A binder for this site on a bacterial sensory transduction regulator from Gleimia had to satisfy a chemically mixed surface. Aromatic and aliphatic side chains offered nonpolar packing, but they lay among charged groups and backbone atoms that need partners when water is displaced. All structures and outcomes described here came from computational models, and none was checked by experiment.

The target sequence, possibly a single domain of the protein, was: MHLHCVENTDEIQKVTFERISEQLTVLDAKLEIDAEHHTALARINDVPFQFNFTSGDKFLSIRAIWESGLEKDASKMAHLFTAADSWNREKYFPTVYIEWTGETAHVVADYIVGVEAGLDNAQLLENISAAVSTGIDALQFMAHVVSTIKSM

The starting design, an 80-residue minibinder, was: QRILEGVYIRVRVHEGMIRVHVADYERGSFLIPMAPSDEEEMRKELKEELKKYFPDISEEELEELVDRIMELIEELKEEQ

The two are predicted to dock like this:
């Protein structure tokens, strides 16, 4: 091992799943990489997060995902979409939107960071940490709304 | 314009990133982040990404959707 080749944590380098995995150890979390599908998953503070590169790998998407249990229903979905829109009007990050898994709504809080020029380790950790904290906040907001919708 | 009934588009620009949010009650929603570039390149990237989410979209509908998104992006650039 060459000691003078020890990692330089201040250098801007390409963002990879391996580097994301290294930073997640700071958050006491483990990244499960699926190289075949070019995606990775981690459970952070009991919330599932998906990591993937989008738009020609120029962006890293860090998505907090919650299975709401709401079924597709035009009236309830209008309330759900309106709530997501309300969050998005107030916040630049994350973007909240609804995905379907079968007939059930999954709520996504999507934190996007540009990675085309690379990031140093401090920047990468800062963005992952922000994605985690703001993603959890966004999902908590939406969970409150869903609780209200279910009592209707 | 009523190209895709029920489709709602929001474009936001923040610190050099363009975020295109496309929402549809039937198909769900998705987010396309983009870096600013020339119009031809941005249209190409939008078409590639939109086809992933709307695999059965006609070329006419795709062009109309891209045109609307590009109009929204240009409106935000004029506000700089």
């Amino acid at each position: 091992m060459h000691l003078h080749c020890v990692e330089n944590t201040d250098e801007i380098q390409k963002v990879t799943f391996e580097r994301i995995s290294e930073q997640l150890t700071v958050l006491d979390a483990k990244l499960e990489i699926d190289a075949e599908h070019h995606t990775a998953l981690a459970r952070i503070n009991d919330v599932p997060f998906q990591f993937n590169f989008t738009s020609g790998d120029k962006f890293l998407s860090i998505r907090a995902i919650w299975e709401s249990g709401l079924e597709k229903d035009a009236s309830k979905m209008a309330h759900l979409f309106t709530a997501a829109d309300s969050w998005n009007r107030e916040k630049y990050f994350p973007t909240v939107y609804i995905e379907w898994t079968g007939e059930t709504a999954h709520v996504v809080a999507d934190y996007i960071v540009g990675v085309e020029a690379g990031l140093d380790n401090a920047q990468l950790l800062e963005n992952i940490s922000a994605a985690v904290s703001t993603g959890i906040d966004a999902l908590q907001f939406m969970a409150h709304v869903v609780s209200t919708i279910k009592s209707m | 314009q009523r190209i895709l009934e029920g489709v709602y588009i929001r474009v936001r620009v923040h610190e050099g990133m363009i975020r295109v949010h496309v929402a549809d009650y039937e198909r769900g929603s998705f987010l396309i982040p983009m870096a600013p570039s020339d119009e031809e390149e941005m249209r190409k990237e939008l078409k590639e990404e939109l086809k992933k989410y709307f695999p059965d979209i006609s070329e006419e509908e795709l062009e109309e959707l891209v045109d609307r998104i590009m109009e929204l992006i240009e409106e935000l650039k004029e506000e700089q």

The binder presented three strands and a helix to the target. Its Ser29, on the third strand, paired backbone to backbone with target Ile98, while its Met17, Leu31 and Pro33 gathered around target Ile112. Below, residues numbered under 50 belong to the binder and those above 50 to the target. Each variant was made from, and compared with, the best design so far, called the parent sequence.

Mutating arginine 19 to valine and proline 33 to phenylalanine gave a variant that ranked far worse. On the second strand, Arg19 had hydrogen bonded to target Thr95 and the Tyr92 backbone, which a valine side chain cannot do. Pro33 had fitted against Phe59 and Ile112, where a phenyl ring may have been too bulky. The complex could not be modelled reliably, so both explanations remained conjecture.

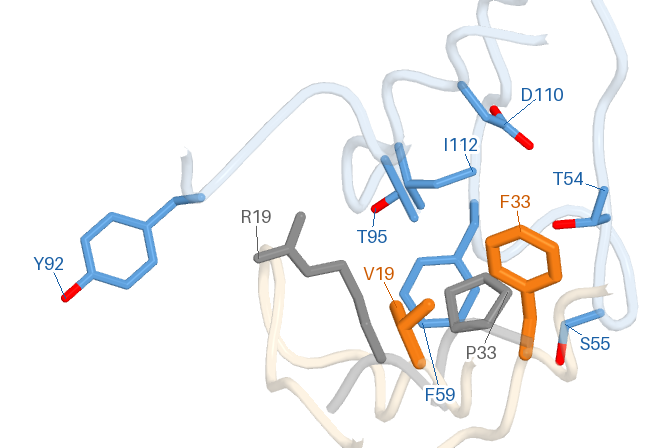
Proline 33 to phenylalanine and arginine 19 to valine near target Phe59, Tyr92, Thr95 and Ile112, with old side chains gray, new ones orange and target residues blue. Dashes in these pictures mark polar contacts in a single prediction; the text counts only contacts that most of the models share.

The combination of leucine 31 to phenylalanine and methionine 34 to tryptophan was predicted to be severely damaging. Leu31 had nestled among target Thr95, Tyr97, Asp110 and Ile112, whereas Met34 only grazed Phe59. Larger, rigid rings may have crowded the third strand, although no dependable binding mode emerged to confirm this.

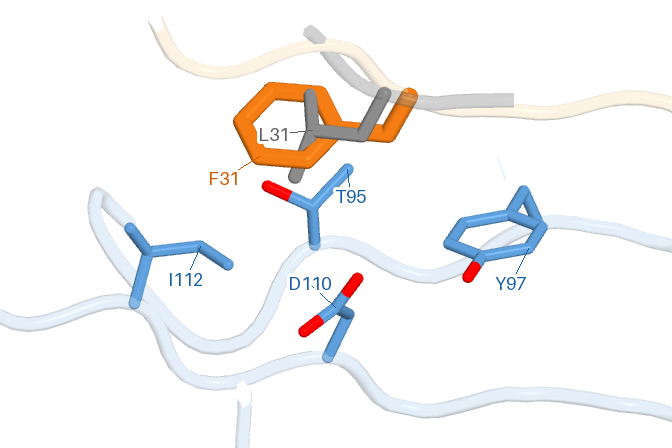
Leucine 31 to phenylalanine, with target Thr95, Tyr97, Asp110 and Ile112.

Methionine 34 to glutamine, made alone, underperformed in silico. Both side chains were peripheral, the glutamine brushing target Ser55 and Phe59, and binder Glu49 even gained a hydrogen bond to the Ser55 backbone. The contacts did not explain the decline.

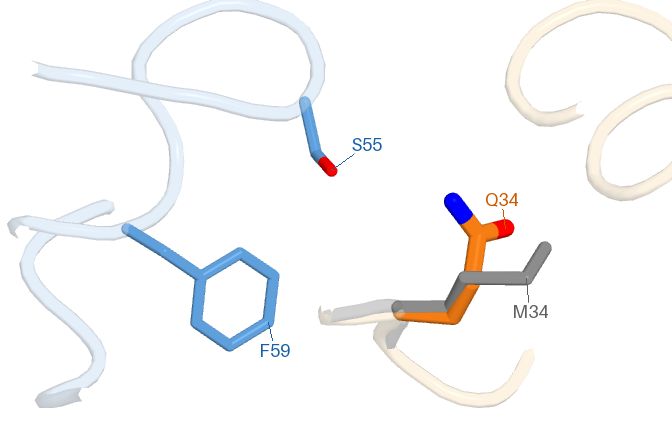
Methionine 34 to glutamine, beside target Ser55 and Phe59.

A variant combining tyrosine 8 to arginine, arginine 10 to phenylalanine, histidine 14 to glutamate and aspartate 24 to isoleucine ranked worse. On the first strand, Arg8 took over the salt bridge to target Asp85 from Arg10, while Phe10 made little contact. Glu14 gave up the histidine's packing against Tyr92 and Phe93, and position 24 stayed marginal. Elsewhere, binder Glu45 lost its salt bridge to Lys58. Relocating one ion pair apparently did not offset the losses.

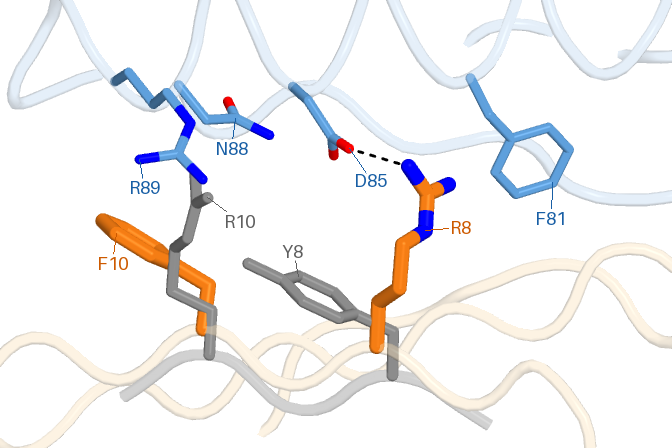
Arginine 10 to phenylalanine and tyrosine 8 to arginine, with target Phe81, Asp85, Asn88 and Arg89.

With arginine 27 to valine and phenylalanine 30 to valine, predicted affinity decreased sharply, and the binder could not be placed with confidence. The original residues had made only glancing contact with target Trp100 and Tyr97, respectively. They may instead have supported the binder's own third strand.

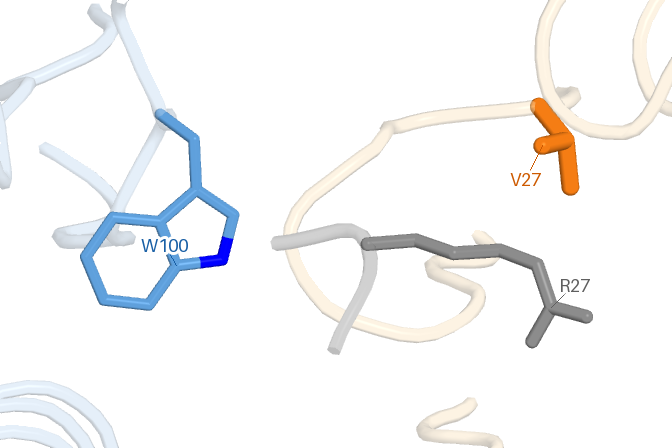
Arginine 27 to valine near target Trp100, with the variant laid onto the earlier design's pose.

Tyrosine 8 to arginine, alanine 23 to tyrosine, leucine 31 to serine and proline 33 to aspartate together ranked far worse, again without a trustworthy complex. Tyr8 had been peripheral, but Ala23 had lain against target Phe81, and Leu31 and Pro33 had covered Ile112. Bringing a hydroxyl and a carboxylate to that nonpolar patch, close to Asp110, was plausibly costly, though no mutation was isolated.

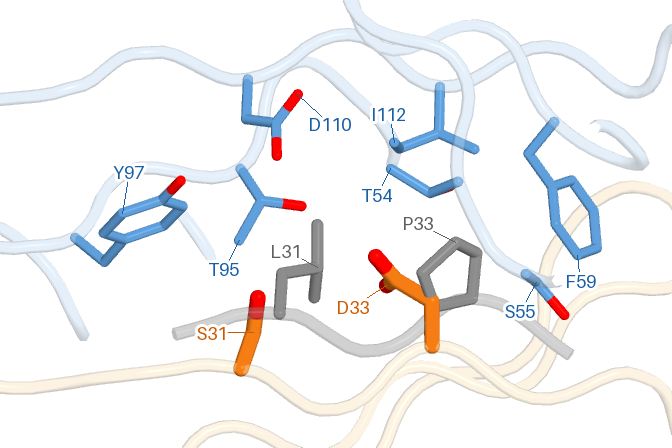
Proline 33 to aspartate and leucine 31 to serine, with target Phe59, Tyr97, Asp110 and Ile112.

The variant with histidine 21 to threonine and aspartate 24 to leucine was expected to be a weaker binder. On the second strand, His21 had rested on target Tyr97, whereas threonine merely approached Thr95, and position 24 remained at the fringe of Phe81. Binder Tyr25 also lost its backbone hydrogen bond to Trp100. Either mutation could have been responsible.

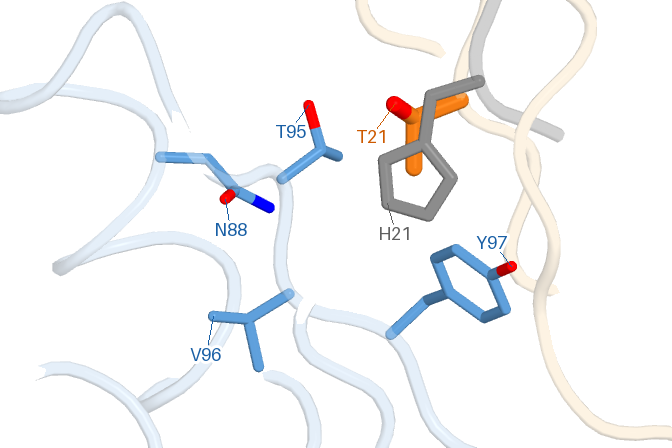
Histidine 21 to threonine, with target Asn88, Thr95, Val96 and Tyr97.

Combining arginine 10 to phenylalanine, tyrosine 25 to leucine, proline 33 to isoleucine and glutamate 45 to tyrosine was predicted to be highly damaging. Leu25 packed against target Met77 and Phe81, Ile33 against Phe59 and Ile112, and Tyr45 hydrogen bonded to Thr54 and Ser55. However, the salt bridges to Asp85 and Lys58 disappeared, along with the backbone hydrogen bonds from positions 25 and 33. The new contacts seemed a poor exchange for these.

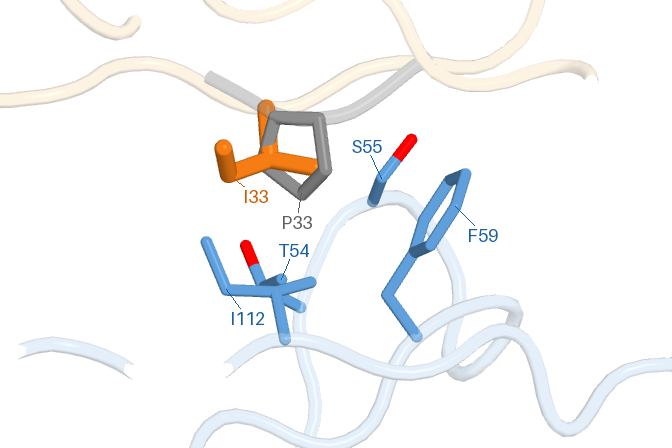
Proline 33 to isoleucine, with target Thr54, Ser55, Phe59 and Ile112.

Methionine 17 to isoleucine together with serine 29 to glutamine ranked better, and this variant became the parent sequence. Ile17 kept the methionine's packing on target Phe59 and Ile112, though not Val113, with a less flexible side chain well suited to a strand. Gln29 preserved the backbone pairing with Ile98 and added packing and hydrogen bonding to that residue. Binder Glu26 gained a salt bridge to Lys72, while Arg19 loosened its hold on Tyr92. The credit could not be divided between the mutations.

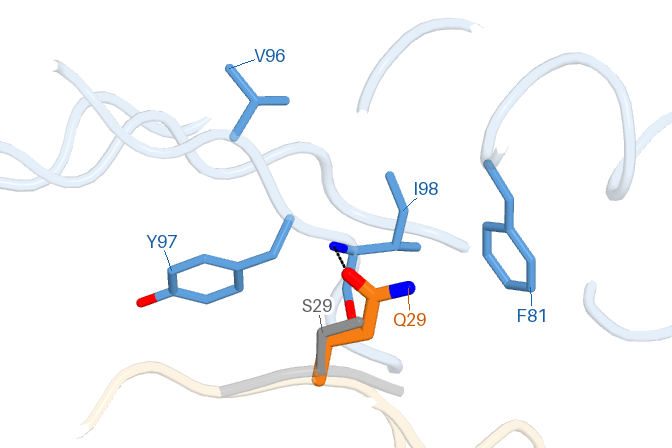
Serine 29 to glutamine, with target Phe81, Val96, Tyr97 and Ile98.

Arginine 19 to lysine paired with proline 33 to valine underperformed this new parent sequence in silico. Lysine hydrogen bonded to target Tyr92 and Thr95 and packed on Ile112, all of which the arginine now only skimmed. Valine kept the packing on Phe59 and Ile112 but lacked the proline's backbone hydrogen bond to Ser55. Binder Leu31 also left Ile112 and Glu45 left Lys58, losses that may have outweighed the gains.

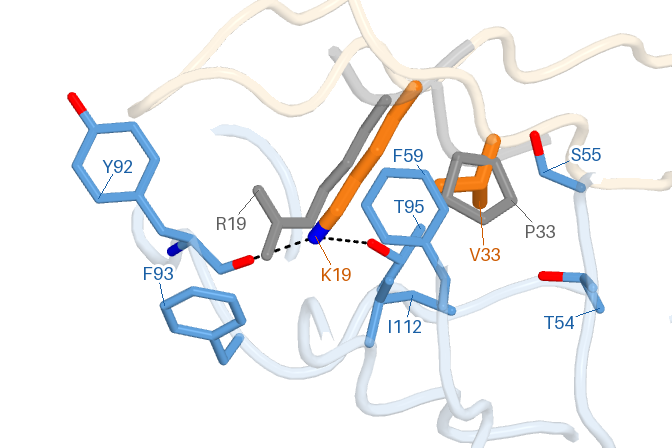
Proline 33 to valine and arginine 19 to lysine, with target Ser55, Phe59, Tyr92, Thr95 and Ile112.

Predicted affinity decreased steeply with isoleucine 17 to tryptophan and tyrosine 25 to histidine. The indole reached target Phe59 and Gly114 but not Ile112, suggesting that it fitted the isoleucine's place poorly. In the loop, His25 retained Phe81 and the backbone hydrogen bond to Trp100 but no longer packed on that tryptophan. The neighbouring Glu26 lost its salt bridge to Lys72.

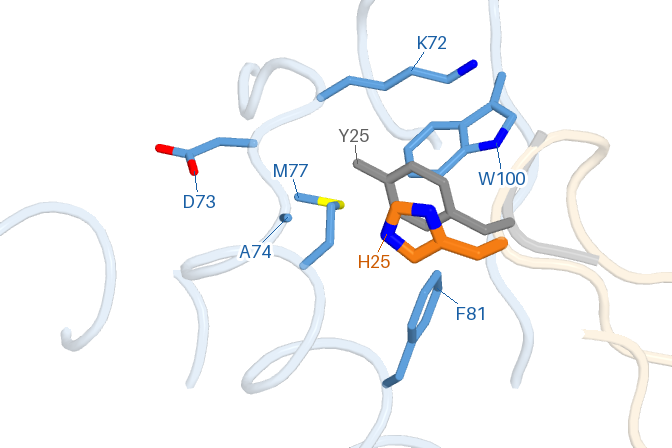
Tyrosine 25 to histidine, with target Lys72, Met77, Phe81 and Trp100.

A variant carrying aspartate 24 to histidine, glutamine 29 to serine, proline 33 to valine and glutamate 45 to aspartate ranked far worse. His24 was peripheral, and Ser29 kept the hydrogen bonds to target Ile98 without the glutamine's packing. Val33 again lacked the bond to Ser55, while the shorter Asp45 no longer reached Lys58. Binder Glu26 also let go of Lys72, so the losses were spread across the interface.

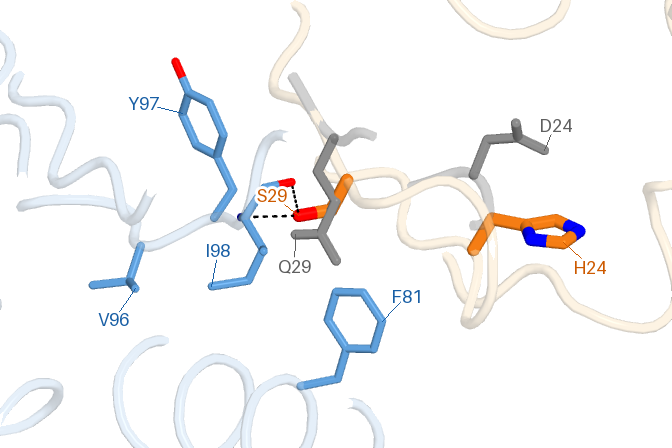
Glutamine 29 to serine and aspartate 24 to histidine, with target Phe81, Val96, Tyr97 and Ile98.

On its own, proline 33 to valine was predicted to be strongly damaging. Valine still packed on target Phe59 and Ile112, but the Ser55 backbone bond was lost, binder Ile17 and Leu31 both withdrew from Ile112, and Glu45 parted from Lys58. In this parent sequence, proline probably helped to position its neighbours. The milder decline of the earlier pair suggested that Lys19 had partly compensated.

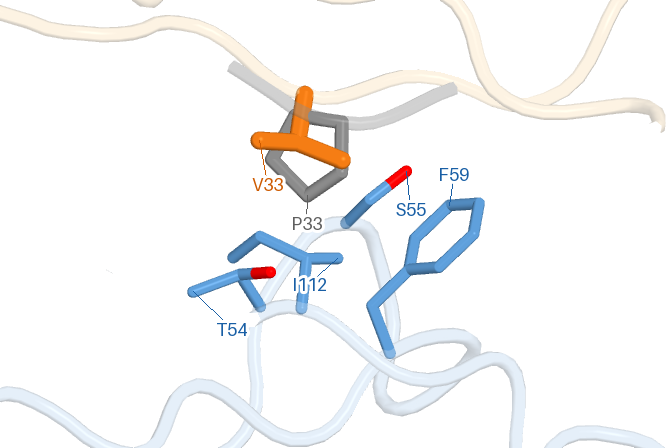
Proline 33 to valine, with target Thr54, Ser55, Phe59 and Ile112.

Arginine 12 to glutamate was expected to give a weaker binder. From the first strand, arginine had hydrogen bonded to the backbone of target Asn88 and Lys91 and leaned on Tyr92, whereas glutamate found no lasting partner. A carboxylate cannot donate hydrogen bonds to backbone carbonyls, which probably accounted for the result.

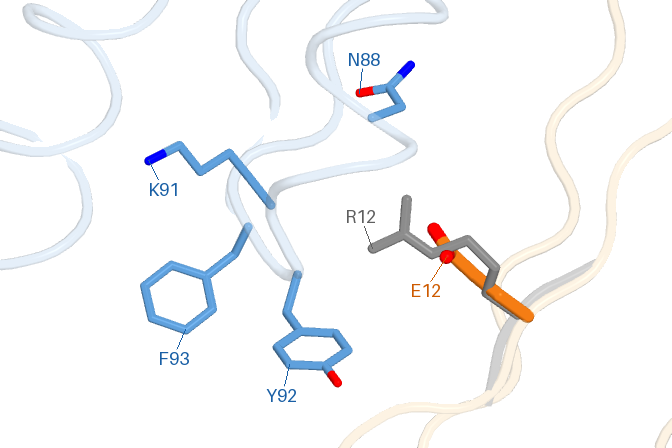
Arginine 12 to glutamate, with target Asn88, Lys91, Tyr92 and Phe93.

The loop mutation alanine 35 to glutamate ranked worse. The longer side chain packed on target Phe59, which alanine had scarcely reached, but it brought a negative charge close to Glu116. Repulsion was a likely cause, and binder Ile17 also lost contact with Ile112.

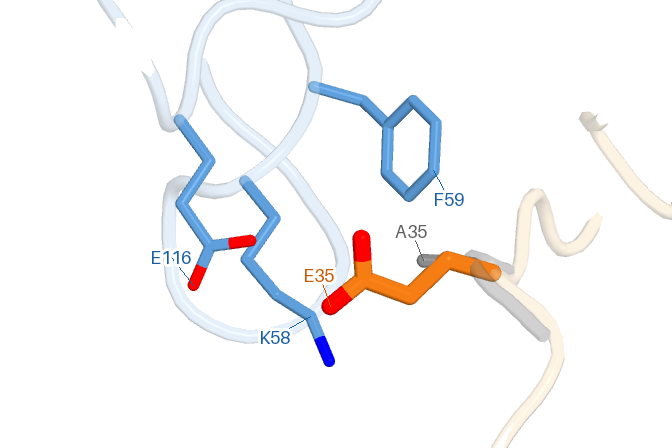
Alanine 35 to glutamate, with target Lys58, Phe59 and Glu116.

Histidine 21 to valine outperformed the parent sequence in silico and was carried forward. Valine gave up the packing on target Tyr97 and only brushed Thr95, while binder Gln29 gained contact with Phe81. A small, nonpolar, strand-favoring residue may have let the surfaces settle together. The similarly shaped threonine had fared differently, but it was polar and had come with another mutation in an earlier parent sequence.

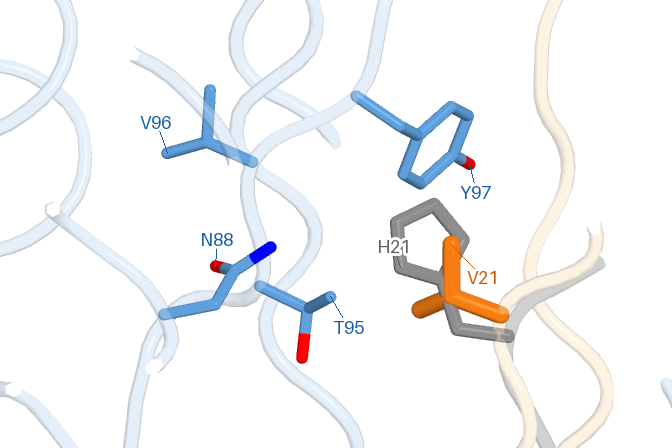
Histidine 21 to valine, with target Asn88, Thr95, Val96 and Tyr97.

Glutamine 29 to glycine was predicted to be tolerated, ranking about the same, and the parent sequence was retained. Packing against target Phe81, Tyr97 and Ile98 vanished, yet the backbone pairing with Ile98 survived, and binder Arg10 and Arg12 made new contacts with Arg89. Here the main chain appeared to matter more than the side chain.

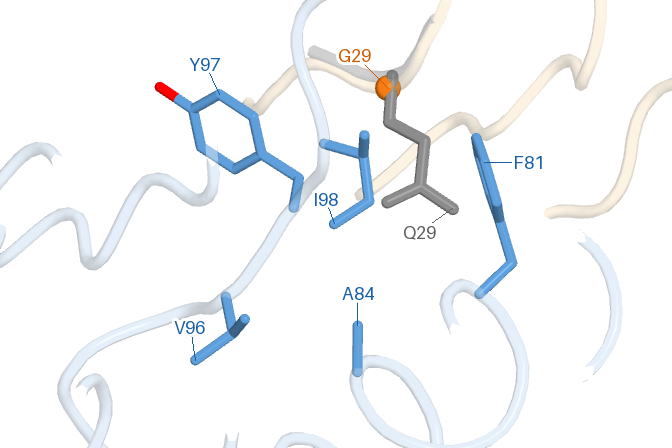
Glutamine 29 to glycine, with target Phe81, Ala84, Tyr97 and Ile98.

Arginine 19 to lysine, alanine 23 to threonine, aspartate 24 to histidine and proline 33 to valine were jointly predicted to be advantageous, giving a new parent sequence. Lys19 hydrogen bonded to the target Tyr92 backbone and packed on Ile112. Thr23 reached Phe81, which alanine no longer touched, and His24 stayed peripheral. Val33 held Phe59 and Ile112, and binder Ala35 settled against Lys58 and Phe59, although the Glu45 salt bridge and some Tyr25 contacts were lost. Unlike in the earlier Lys19 and Val33 pairing, Leu31 stayed on Ile112. The effect of that pair thus seemed to depend on its surroundings, which now included Val21, Thr23 and His24.

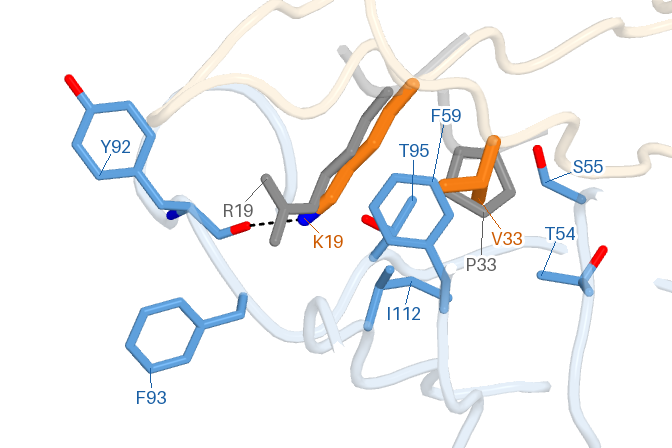
Proline 33 to valine and arginine 19 to lysine, with target Ser55, Phe59, Tyr92, Thr95 and Ile112.

Arginine 12 to tyrosine, histidine 14 to valine, isoleucine 17 to tyrosine and valine 33 to methionine together ranked far worse. Tyr12 added a hydrogen bond to target Asp85, Val14 packed on Phe93 as well as Tyr92, and Met33 kept the valine's partners. However, Tyr17 and Lys19 were both clear of Ile112, and Ala35 left Lys58 and Phe59. As with tryptophan at position 17, added bulk may have disturbed this cluster.

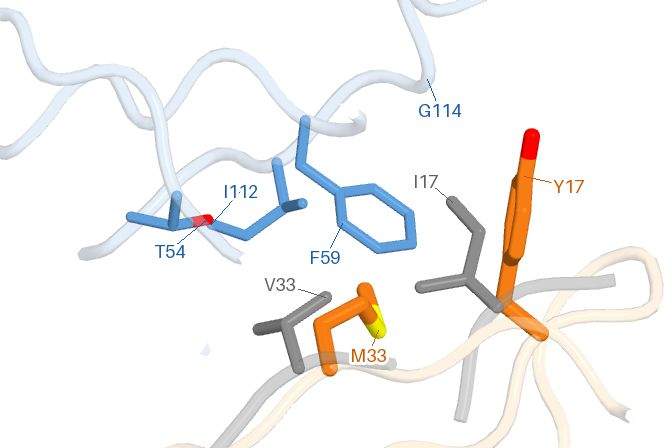
Valine 33 to methionine and isoleucine 17 to tyrosine, with target Thr54, Phe59, Ile112 and Gly114.

The best design overall therefore carried Ile17, Lys19, Val21, Thr23, His24, Gln29 and Val33. It ranked far better than the starting design, and its interface was modelled with confidence.

Its sequence was: QRILEGVYIRVRVHEGIIKVVVTHYERGQFLIVMAPSDEEEMRKELKEELKKYFPDISEEELEELVDRIMELIEELKEEQ

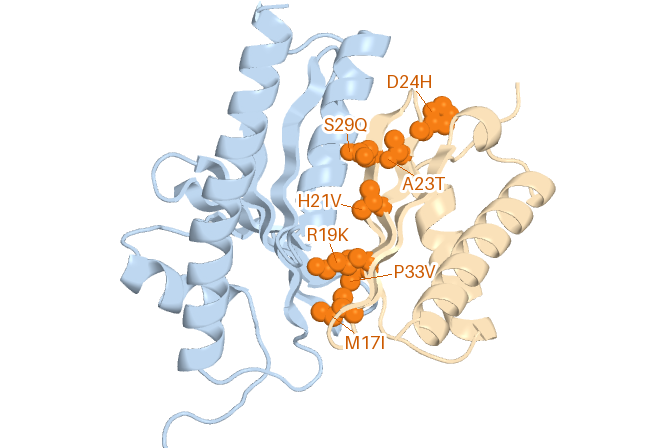
The whole final complex, with the target pale blue, the binder pale orange and side chains that differ from the start as orange spheres.

Overall, the predictions favored compact nonpolar side chains at binder positions 17, 31 and 33, covering target Phe59 and Ile112 and the adjoining Tyr97. At position 33, proline was preferred until valine arrived with Lys19, Val21, Thr23 and His24 around it. The favored design also paired the backbone of position 29 with target Ile98, placed valine at 21 and threonine at 23 near Thr95 and Phe81, and offered basic side chains at 10, 12 and 19 to the stretch from Asp85 to Tyr92. The predictions disfavored glutamate at 12 or 35 and glutamine at 34. Aromatic residues at 17, 31 or 33, and serine at 31 with aspartate at 33, also appeared best avoided, although these were examined only in combination with other mutations.